# Shaping a minibinder against a Vibrio acyl-CoA synthetase

The target was an acyl-CoA synthetase from Vibrio, possibly a single domain of it, and the binder was a 94-residue miniprotein. All structures and binding outcomes here were predicted by computer, and none was measured in an assay.

Target sequence: MRALTVLSAALLMSSAAFAGEMESIHTNQNAIFMSDAVATQAEAETLGAAYIEKLSATRDIDLAQSLPTPHRKIDRRSMSLDSTEMNVISEEADDGTMEYFAQVEIGYSYSYRDEK

Starting design: SPPGFYFSVYVSEDMSLEEVFEQLEKLMERAGLSEEEIEEYERKFEELEEKGDDEKAIELLMEIADAILEKKPRFEEQVEALYKVLEKKRLELQ

This is the structural model for those sequences.
Amino acid sequence: MRALTVLSAALLMSSAAFAGEMESIHTNQNAIFMSDAVATQAEAETLGAAYIEKLSATRDIDLAQSLPTPHRKIDRRSMSLDSTEMNVISEEADDGTMEYFAQVEIGYSYSYRDEK
Amino acid sequence: SPPGFYFSVYVSEDMSLEEVFEQLEKLMERAGLSEEEIEEYERKFEELEEKGDDEKAIELLMEIADAILEKKPRFEEQVEALYKVLEKKRLELQ
């Protein structure tokens, strides 16, 4: 029994020493998406709601296909969709007509590995 | 094909100044700044980065953000998000 305890301690020390060569870094990201112009506020609301629903149904490992991940060696399984928010922006076009835009803000996070 | 999400800006707490410039460049294009204006800003930014003058690079990036918002106010949310990053980086220089 005492020999097993010593073995366990040695293994833990070896693992700790190796882990010190690579760092796992957690980062929080925001992405702000804007739609093409649409003719009505209701169309913009529909676009925004559909996009949020699509992201909410996306598996963690697949989120990197839809969300910006500018780091290398990302851990796709660590991706988390943390917040979603939608607004409709209106703007008068040059010809005097009103244009509408869905604006969706996505808060998300992930871990990546870096050599430090 | 039907309208969709066409354009995005990302913001992270650990963005480099170069990454901030890249997001601002997308916004300059969408806001309708001319290619000549964008190329001049890019040249100025690259010169400041080569010198390592982060204080002036941050000031330039804020000037670009102001120009975008003056041209197209609808980008207020994107500009504000990038401003917050730039203000944090400015404080880190002190």
């Amino acid at each position: 029994m005492r020999a097993l305890t010593v073995l366990s301690a040695a293994l833990l020390m070896s693992s700790a020493a190796f882990a010190g060569e690579m760092e796992s870094i957690h980062t929080n990201q925001n992405a702000i998406f804007m739609s093409d112009a649409v003719a009505t506020q209701a169309e913009a609301e529909t676009l925004g709601a559909a996009y949020i629903e699509k992201l909410s149904a996306t598996r963690d490992i697949d989120l990197a296909q839809s969300l910006p991940t500018p780091h290398r060696k990302i851990d796709r399984r660590s991706m988390s969709l943390d917040s979603t928010e939608m607004n409709v922006i209106s703007e008068e076009a040059d010809d005097g007509t009103m244009e509408y835009f869905a604006q969706v803000e996505i808060g998300y996070s992930y871990s990546y590995r870096d050599e430090k | 094909s039907p309208p969709g999400f066409y354009f995005s800006v990302y913001v992270s707490e650990d963005m480099s100044l170069e990454e901030v410039f890249e997001q601002l460049e997308k916004l300059m294009e969408r806001a309708g700044l001319s290619e000549e204006e964008i190329e001049e800003y890019e040249r100025k930014f690259e010169e400041l980065e080569e010198k390592g003058d982060d204080e002036k690079a941050i000031e330039l990036l804020m000037e670009i953000a102001d120009a975008i918002l003056e041209k197209k106010p609808r980008f207020e949310e994107q500009v504000e998000a990038l401003y917050k990053v730039l203000e944090k980086k400015r404080l880190e220089l002190q």

The starting design laid its first strand alongside a target strand, with binder residues 4 to 11 making backbone hydrogen bonds to the target's Asn30, Ile32, Met34 and Asp36. The binder's Phe5 nestled among target residues including Phe33, Leu47, Tyr51 and Val104. On one flank, the binder's Phe75 rested on the target's Met34, while its Lys72 and Arg74 formed salt bridges with the target's Glu91. This design served as the initial lead, and each substitution was made on the current lead and compared with it.

## The paired strands

For the S8I variant, the interface was predicted to bind worse. The binder's Ser8 had touched the target's Phe33. Isoleucine kept that contact, reached Met34 and formed a backbone hydrogen bond with Ile32, while the binder's Phe7 gained contacts with the target's Phe33 and Pro68. The strand appeared to have settled differently, and its added contacts brought no predicted benefit.

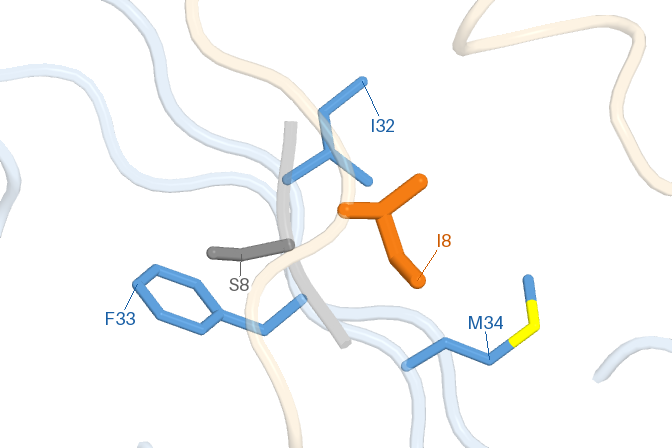
S8I is shown beside the target's Ile32, Phe33 and Met34, with the old side chain in gray, the new one in orange and target residues in blue. Dashes in these pictures mark polar contacts in a single prediction; a bond that most other predictions lack is treated as absent in the text.

Judged against the current lead, V11P conferred diminished binding in the model. The binder's Val11 had shared a backbone hydrogen bond with the target's Asn30, which proline only grazed. Proline has no amide hydrogen to donate and fits poorly within a paired strand, a likely reason for the loss.

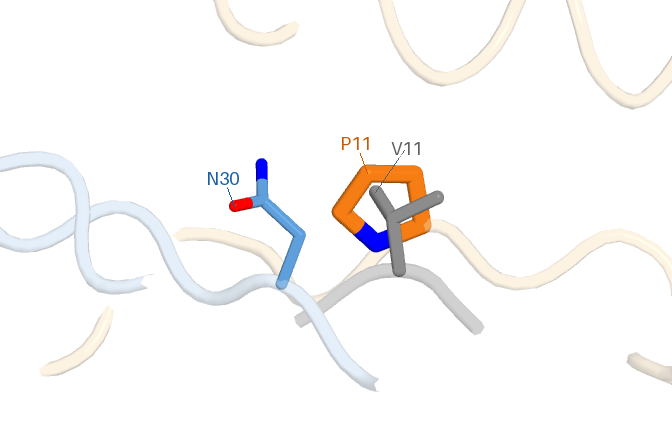
V11P is shown with the target's Asn30.

V9L was predicted to lower affinity. Leucine preserved the backbone bond that the binder's Val9 had made with the target's Ile32, and added packing against that residue. However, the binder's Pro3, Tyr6 and Ser8 lost their packing contacts. Valine is compact and branches close to the backbone, a shape that suits strands, so the longer leucine may have unsettled the fit.

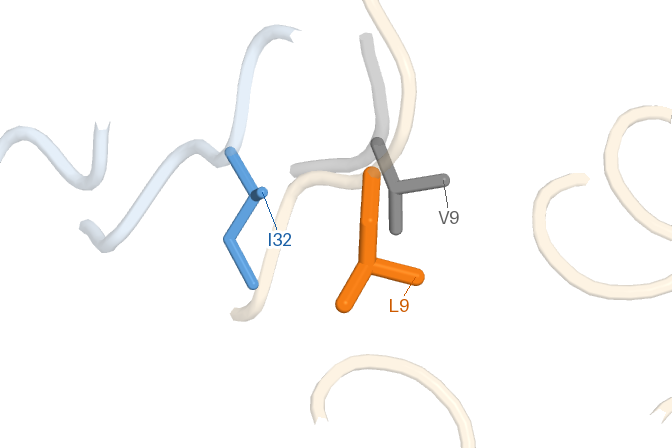
V9L is shown with the target's Ile32.

The E13Y design also came out worse than the current lead in the calculations. Both glutamate and tyrosine at this binder loop position merely brushed the target's Asn28, so local contacts did not explain the result. Farther away, the binder's Phe7 moved onto the target's Phe33 and Pro68, as it had in the preceding designs.

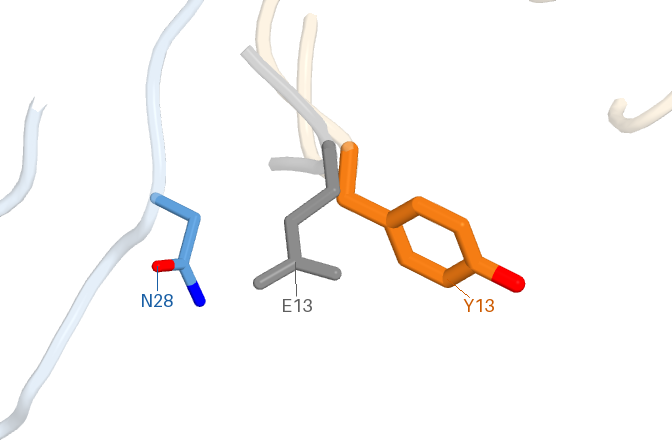
E13Y is shown with the target's Asn28.

## The flank and the neighboring strand

Predicted binding by the F75D variant trailed that of the current lead by a wide margin. The binder's Phe75 had packed against the target's Met34, but with aspartate there, the complex could not be modelled with confidence. Replacing a large nonpolar ring with a short charged group probably removed hydrophobic support, though no new contacts could be reliably assigned.

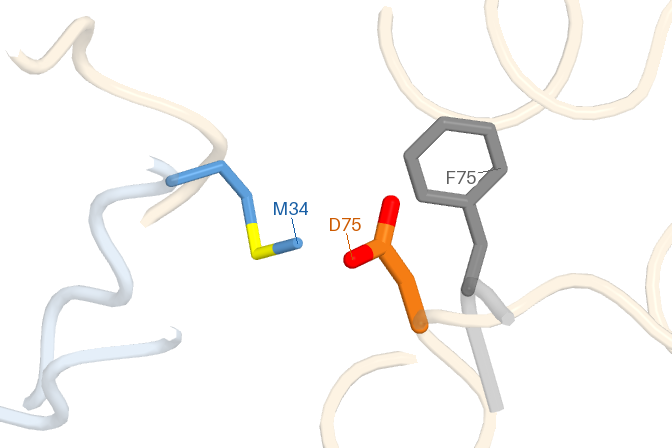
F75D is shown with the target's Met34.

In simulations of the complex, S12H bound about as favorably as the current lead. Histidine lay against the target's Gln29 just as the binder's Ser12 had, suggesting spare room at this end of the strand. The binder's Gln78 gained a hydrogen bond to the target's Gln103, but the substitution was not retained.

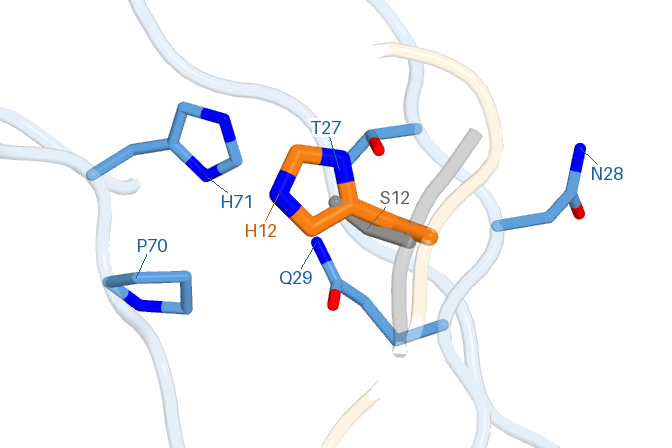
S12H is shown among the target's Thr27, Asn28, Gln29, Pro70 and His71.

With R74A, the modelled interface bound worse. The binder's Arg74 had packed against the target's Glu91 and Phe101 and formed a salt bridge with the glutamate. Alanine scarcely reached the surface. Arginine probably suited this patch because its long side chain supplied both packing and a complementary charge.

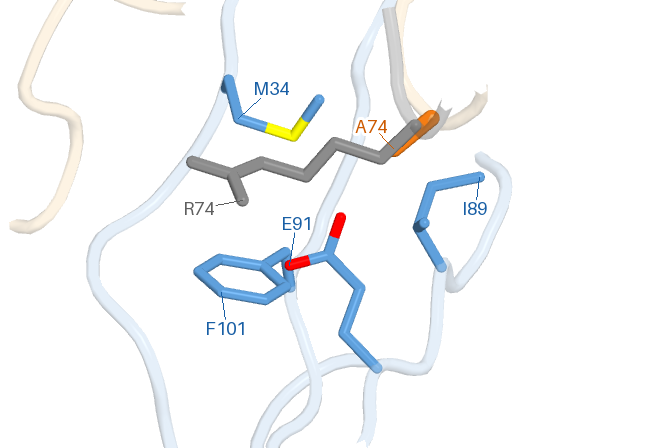
R74A is shown near the target's Met34, Ile89, Glu91 and Phe101.

Relative to the current lead, V9Y conferred greatly diminished predicted binding. Like leucine, tyrosine kept the backbone bond to the target's Ile32 and packed against it. New hydrogen bonds appeared elsewhere, but the binder's Tyr6 lost packing on the target's Asp36, and its Arg74 lost packing on Glu91. The predicted penalty grew from leucine to tyrosine, suggesting limited room at position 9.

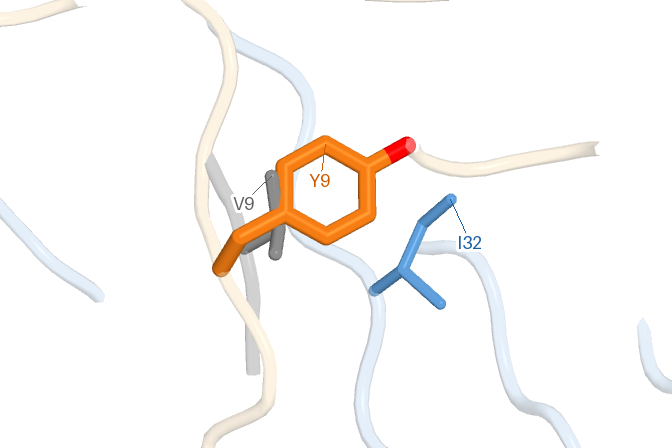
V9Y is shown with the target's Ile32.

E77Q was predicted to leave affinity about the same. The binder's Glu77 had packed on the target's Gln103, close to the like charge of Glu105. Glutamine removed that apparent repulsion and hydrogen-bonded to the target's Asn87, Gln103 and Glu105. Such bonds may do little more than replace bonds to water, and the lead stayed unchanged.

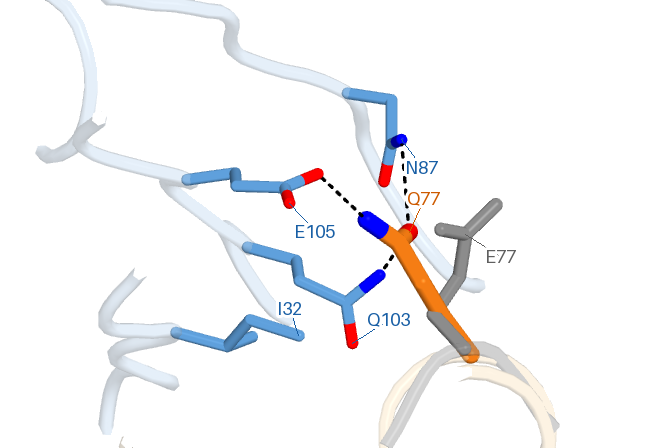
E77Q is shown with the target's Ile32, Asn87, Gln103 and Glu105.

## The strand and its adjoining loops

The calculations placed S8L below the current lead. Leucine gave up the contact between the binder's Ser8 and the target's Phe33, instead packing on Met34 and bonding to the backbone of Ile32. The binder's Phe7 again moved onto the target's Phe33 and Pro68. In this background, both leucine and isoleucine seemed to encourage a less favorable seating of the strand.

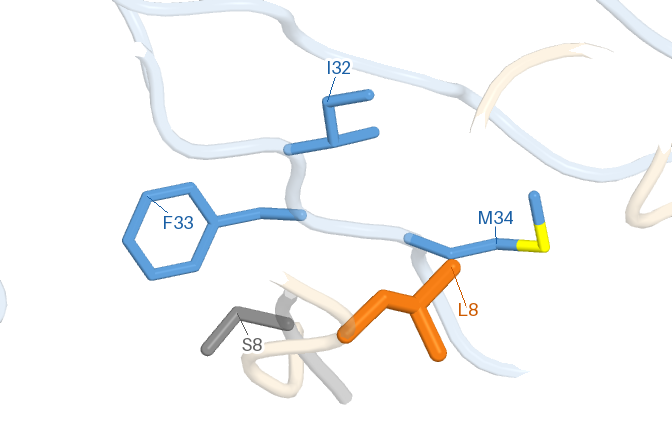
S8L is shown with the target's Ile32, Phe33 and Met34.

Computed binding by the Y6P variant surpassed that of the current lead. The binder's Tyr6 had made a backbone hydrogen bond with the target's Met34 and packed on Asp36. Proline gave up the bond but rested against both Ser35 and Asp36. Unlike position 11, this position lay in a loop just before the strand, where a rigid ring may have held the backbone in a useful shape. The Y6P design became the current lead.

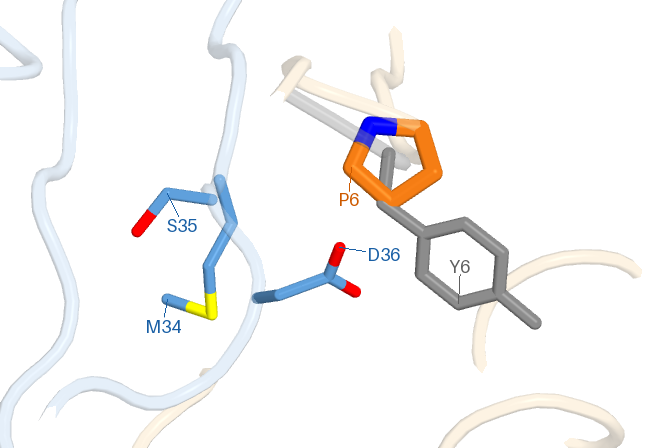
Y6P is shown with the target's Met34, Ser35 and Asp36.

In simulations, adding F7K made binding far less favorable. Lysine kept the backbone bond between the binder's Phe7 and the target's Met34, and the binder's Pro6 lost contact with the target's Ser35. That small change hardly explained so large an effect. Possibly a charged, flexible side chain could not replace the ring's nonpolar bulk.

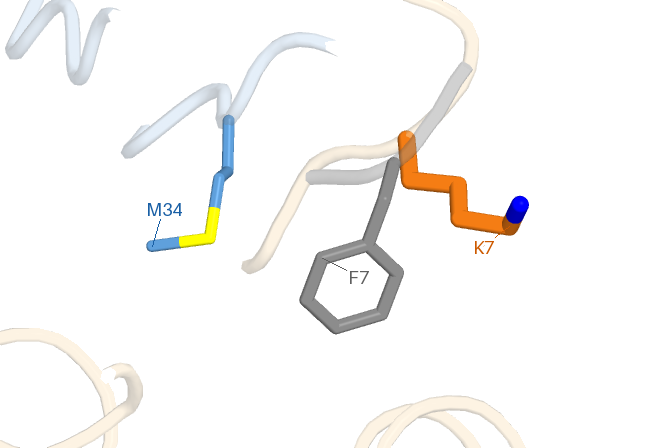
F7K is shown with the target's Met34.

For the D14L variant, the interface was expected to bind worse. The binder's Asp14 had hydrogen-bonded to the target's His71 and Tyr112 in the starting design, but only skimmed Thr27 in the current lead. Leucine found no stable partner, and the distant salt bridge from the binder's Lys72 to the target's Glu91 disappeared. Aspartate may better suit this loop and its polar surroundings, although the contacts left the cause unclear.

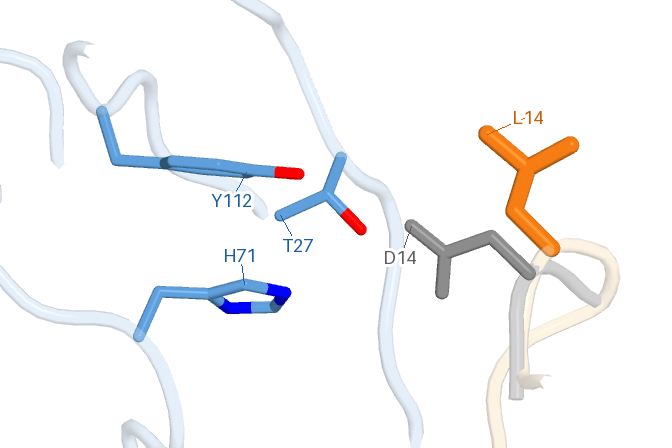
D14L is shown near the target's Thr27, His71 and Tyr112.

Compared with the current lead, P3A conferred no appreciable change in predicted binding. Neither proline nor alanine at this binder position maintained contact with the target, which was consistent with a tolerant site near the chain's end. Proline was kept.

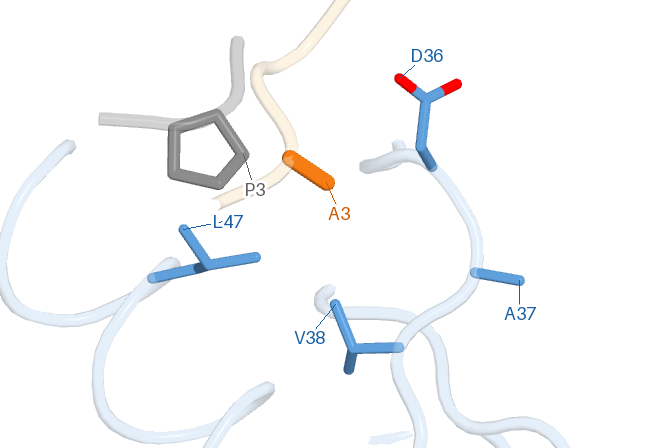
P3A is shown near the target's Asp36, Ala37, Val38 and Leu47.

S8I, now made alongside Pro6, was predicted to enhance affinity. The binder's Ser8 had packed on the target's Phe33, and isoleucine extended that packing to Pro68. This time the binder's Phe7 did not move onto those residues. The same substitution had been predicted to weaken the starting design, so Pro6 plausibly held the strand where isoleucine could fill this nonpolar patch. Y6P/S8I became the current lead.

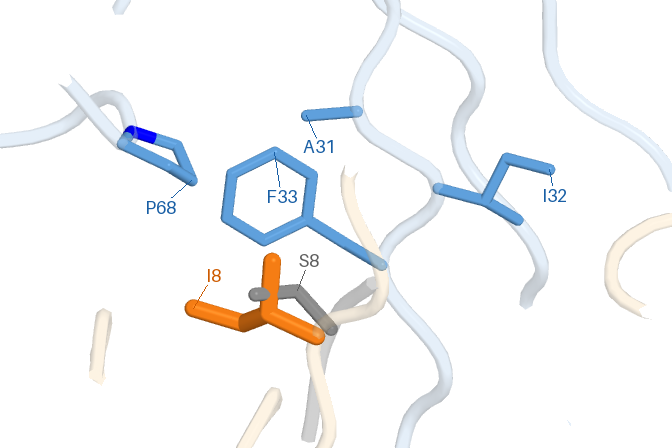
S8I is shown with the target's Ala31, Ile32, Phe33 and Pro68.

The F7V design scored far below the current lead in predicted binding. The binder's Phe7 had packed on the target's Met34 and bonded to its backbone, whereas valine lay against Phe33 and Pro68. The binder's Pro6 left the target's Ser35 and Asp36, and the backbone pairing changed, suggesting that the strand had slipped. Together with F7K, this implied that position 7 needed a large nonpolar side chain.

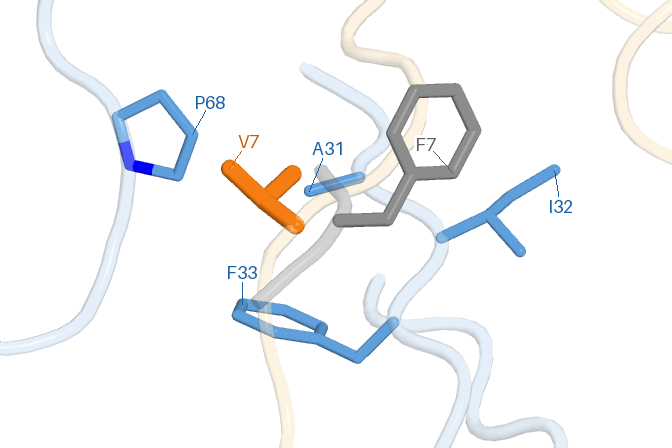
F7V is shown with the target's Ala31, Ile32, Phe33 and Pro68, with the old binder laid onto the new pose.

Modelled binding by the I8G variant fell far behind that of the current lead. Glycine lost the packing of the binder's Ile8 against the target's Phe33 and Pro68. The binder's Tyr10 also left the target's Ala31, and its Arg30 lost a salt bridge to the target's Asp36. Removing the side chain probably both uncovered the patch and loosened the strand.

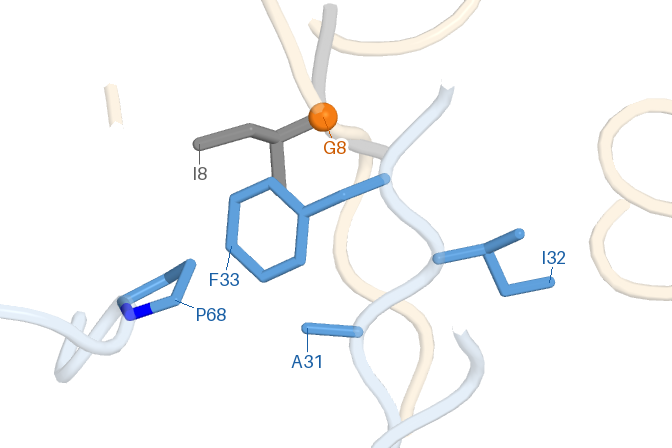
I8G is shown with the target's Ala31, Ile32, Phe33 and Pro68.

## The whole interface

The best design was Y6P/S8I, which had a confidently modelled interface and was predicted to bind far better than the starting design.

Final design: SPPGFPFIVYVSEDMSLEEVFEQLEKLMERAGLSEEEIEEYERKFEELEEKGDDEKAIELLMEIADAILEKKPRFEEQVEALYKVLEKKRLELQ

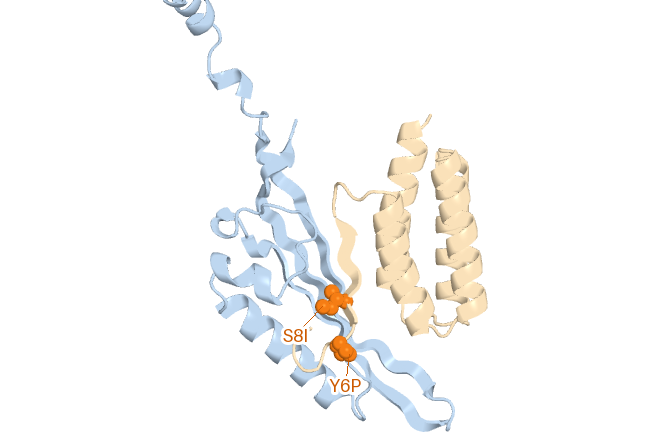
The final complex is shown with the target in pale blue, the binder in pale orange and the side chains that differ from the start as orange spheres.

Against this target, the predictions favored a binder strand paired along the target's Asn30 to Met34, with compact valine at binder position 9 and an intact backbone bond at 11. They favored rigid proline at position 6 and, in its company, isoleucine at 8 to cover the target's Phe33 and Pro68. Phenylalanines at binder positions 7 and 75 against the target's Met34, arginine at 74 facing its Glu91, and aspartate at 14 were all preferred to the replacements tried. The binder's Phe5 was extensively packed but never varied, while positions 3, 12 and 77 tolerated the changes tested.

The predictions disfavored charged replacements for Phe7 or Phe75, a small side chain at 7, glycine at 8, extra bulk at 9, proline at 11 and tyrosine at 13. Additional contacts alone were a poor guide, and the computed gains came from side chains that appeared to suit the way the strand already sat.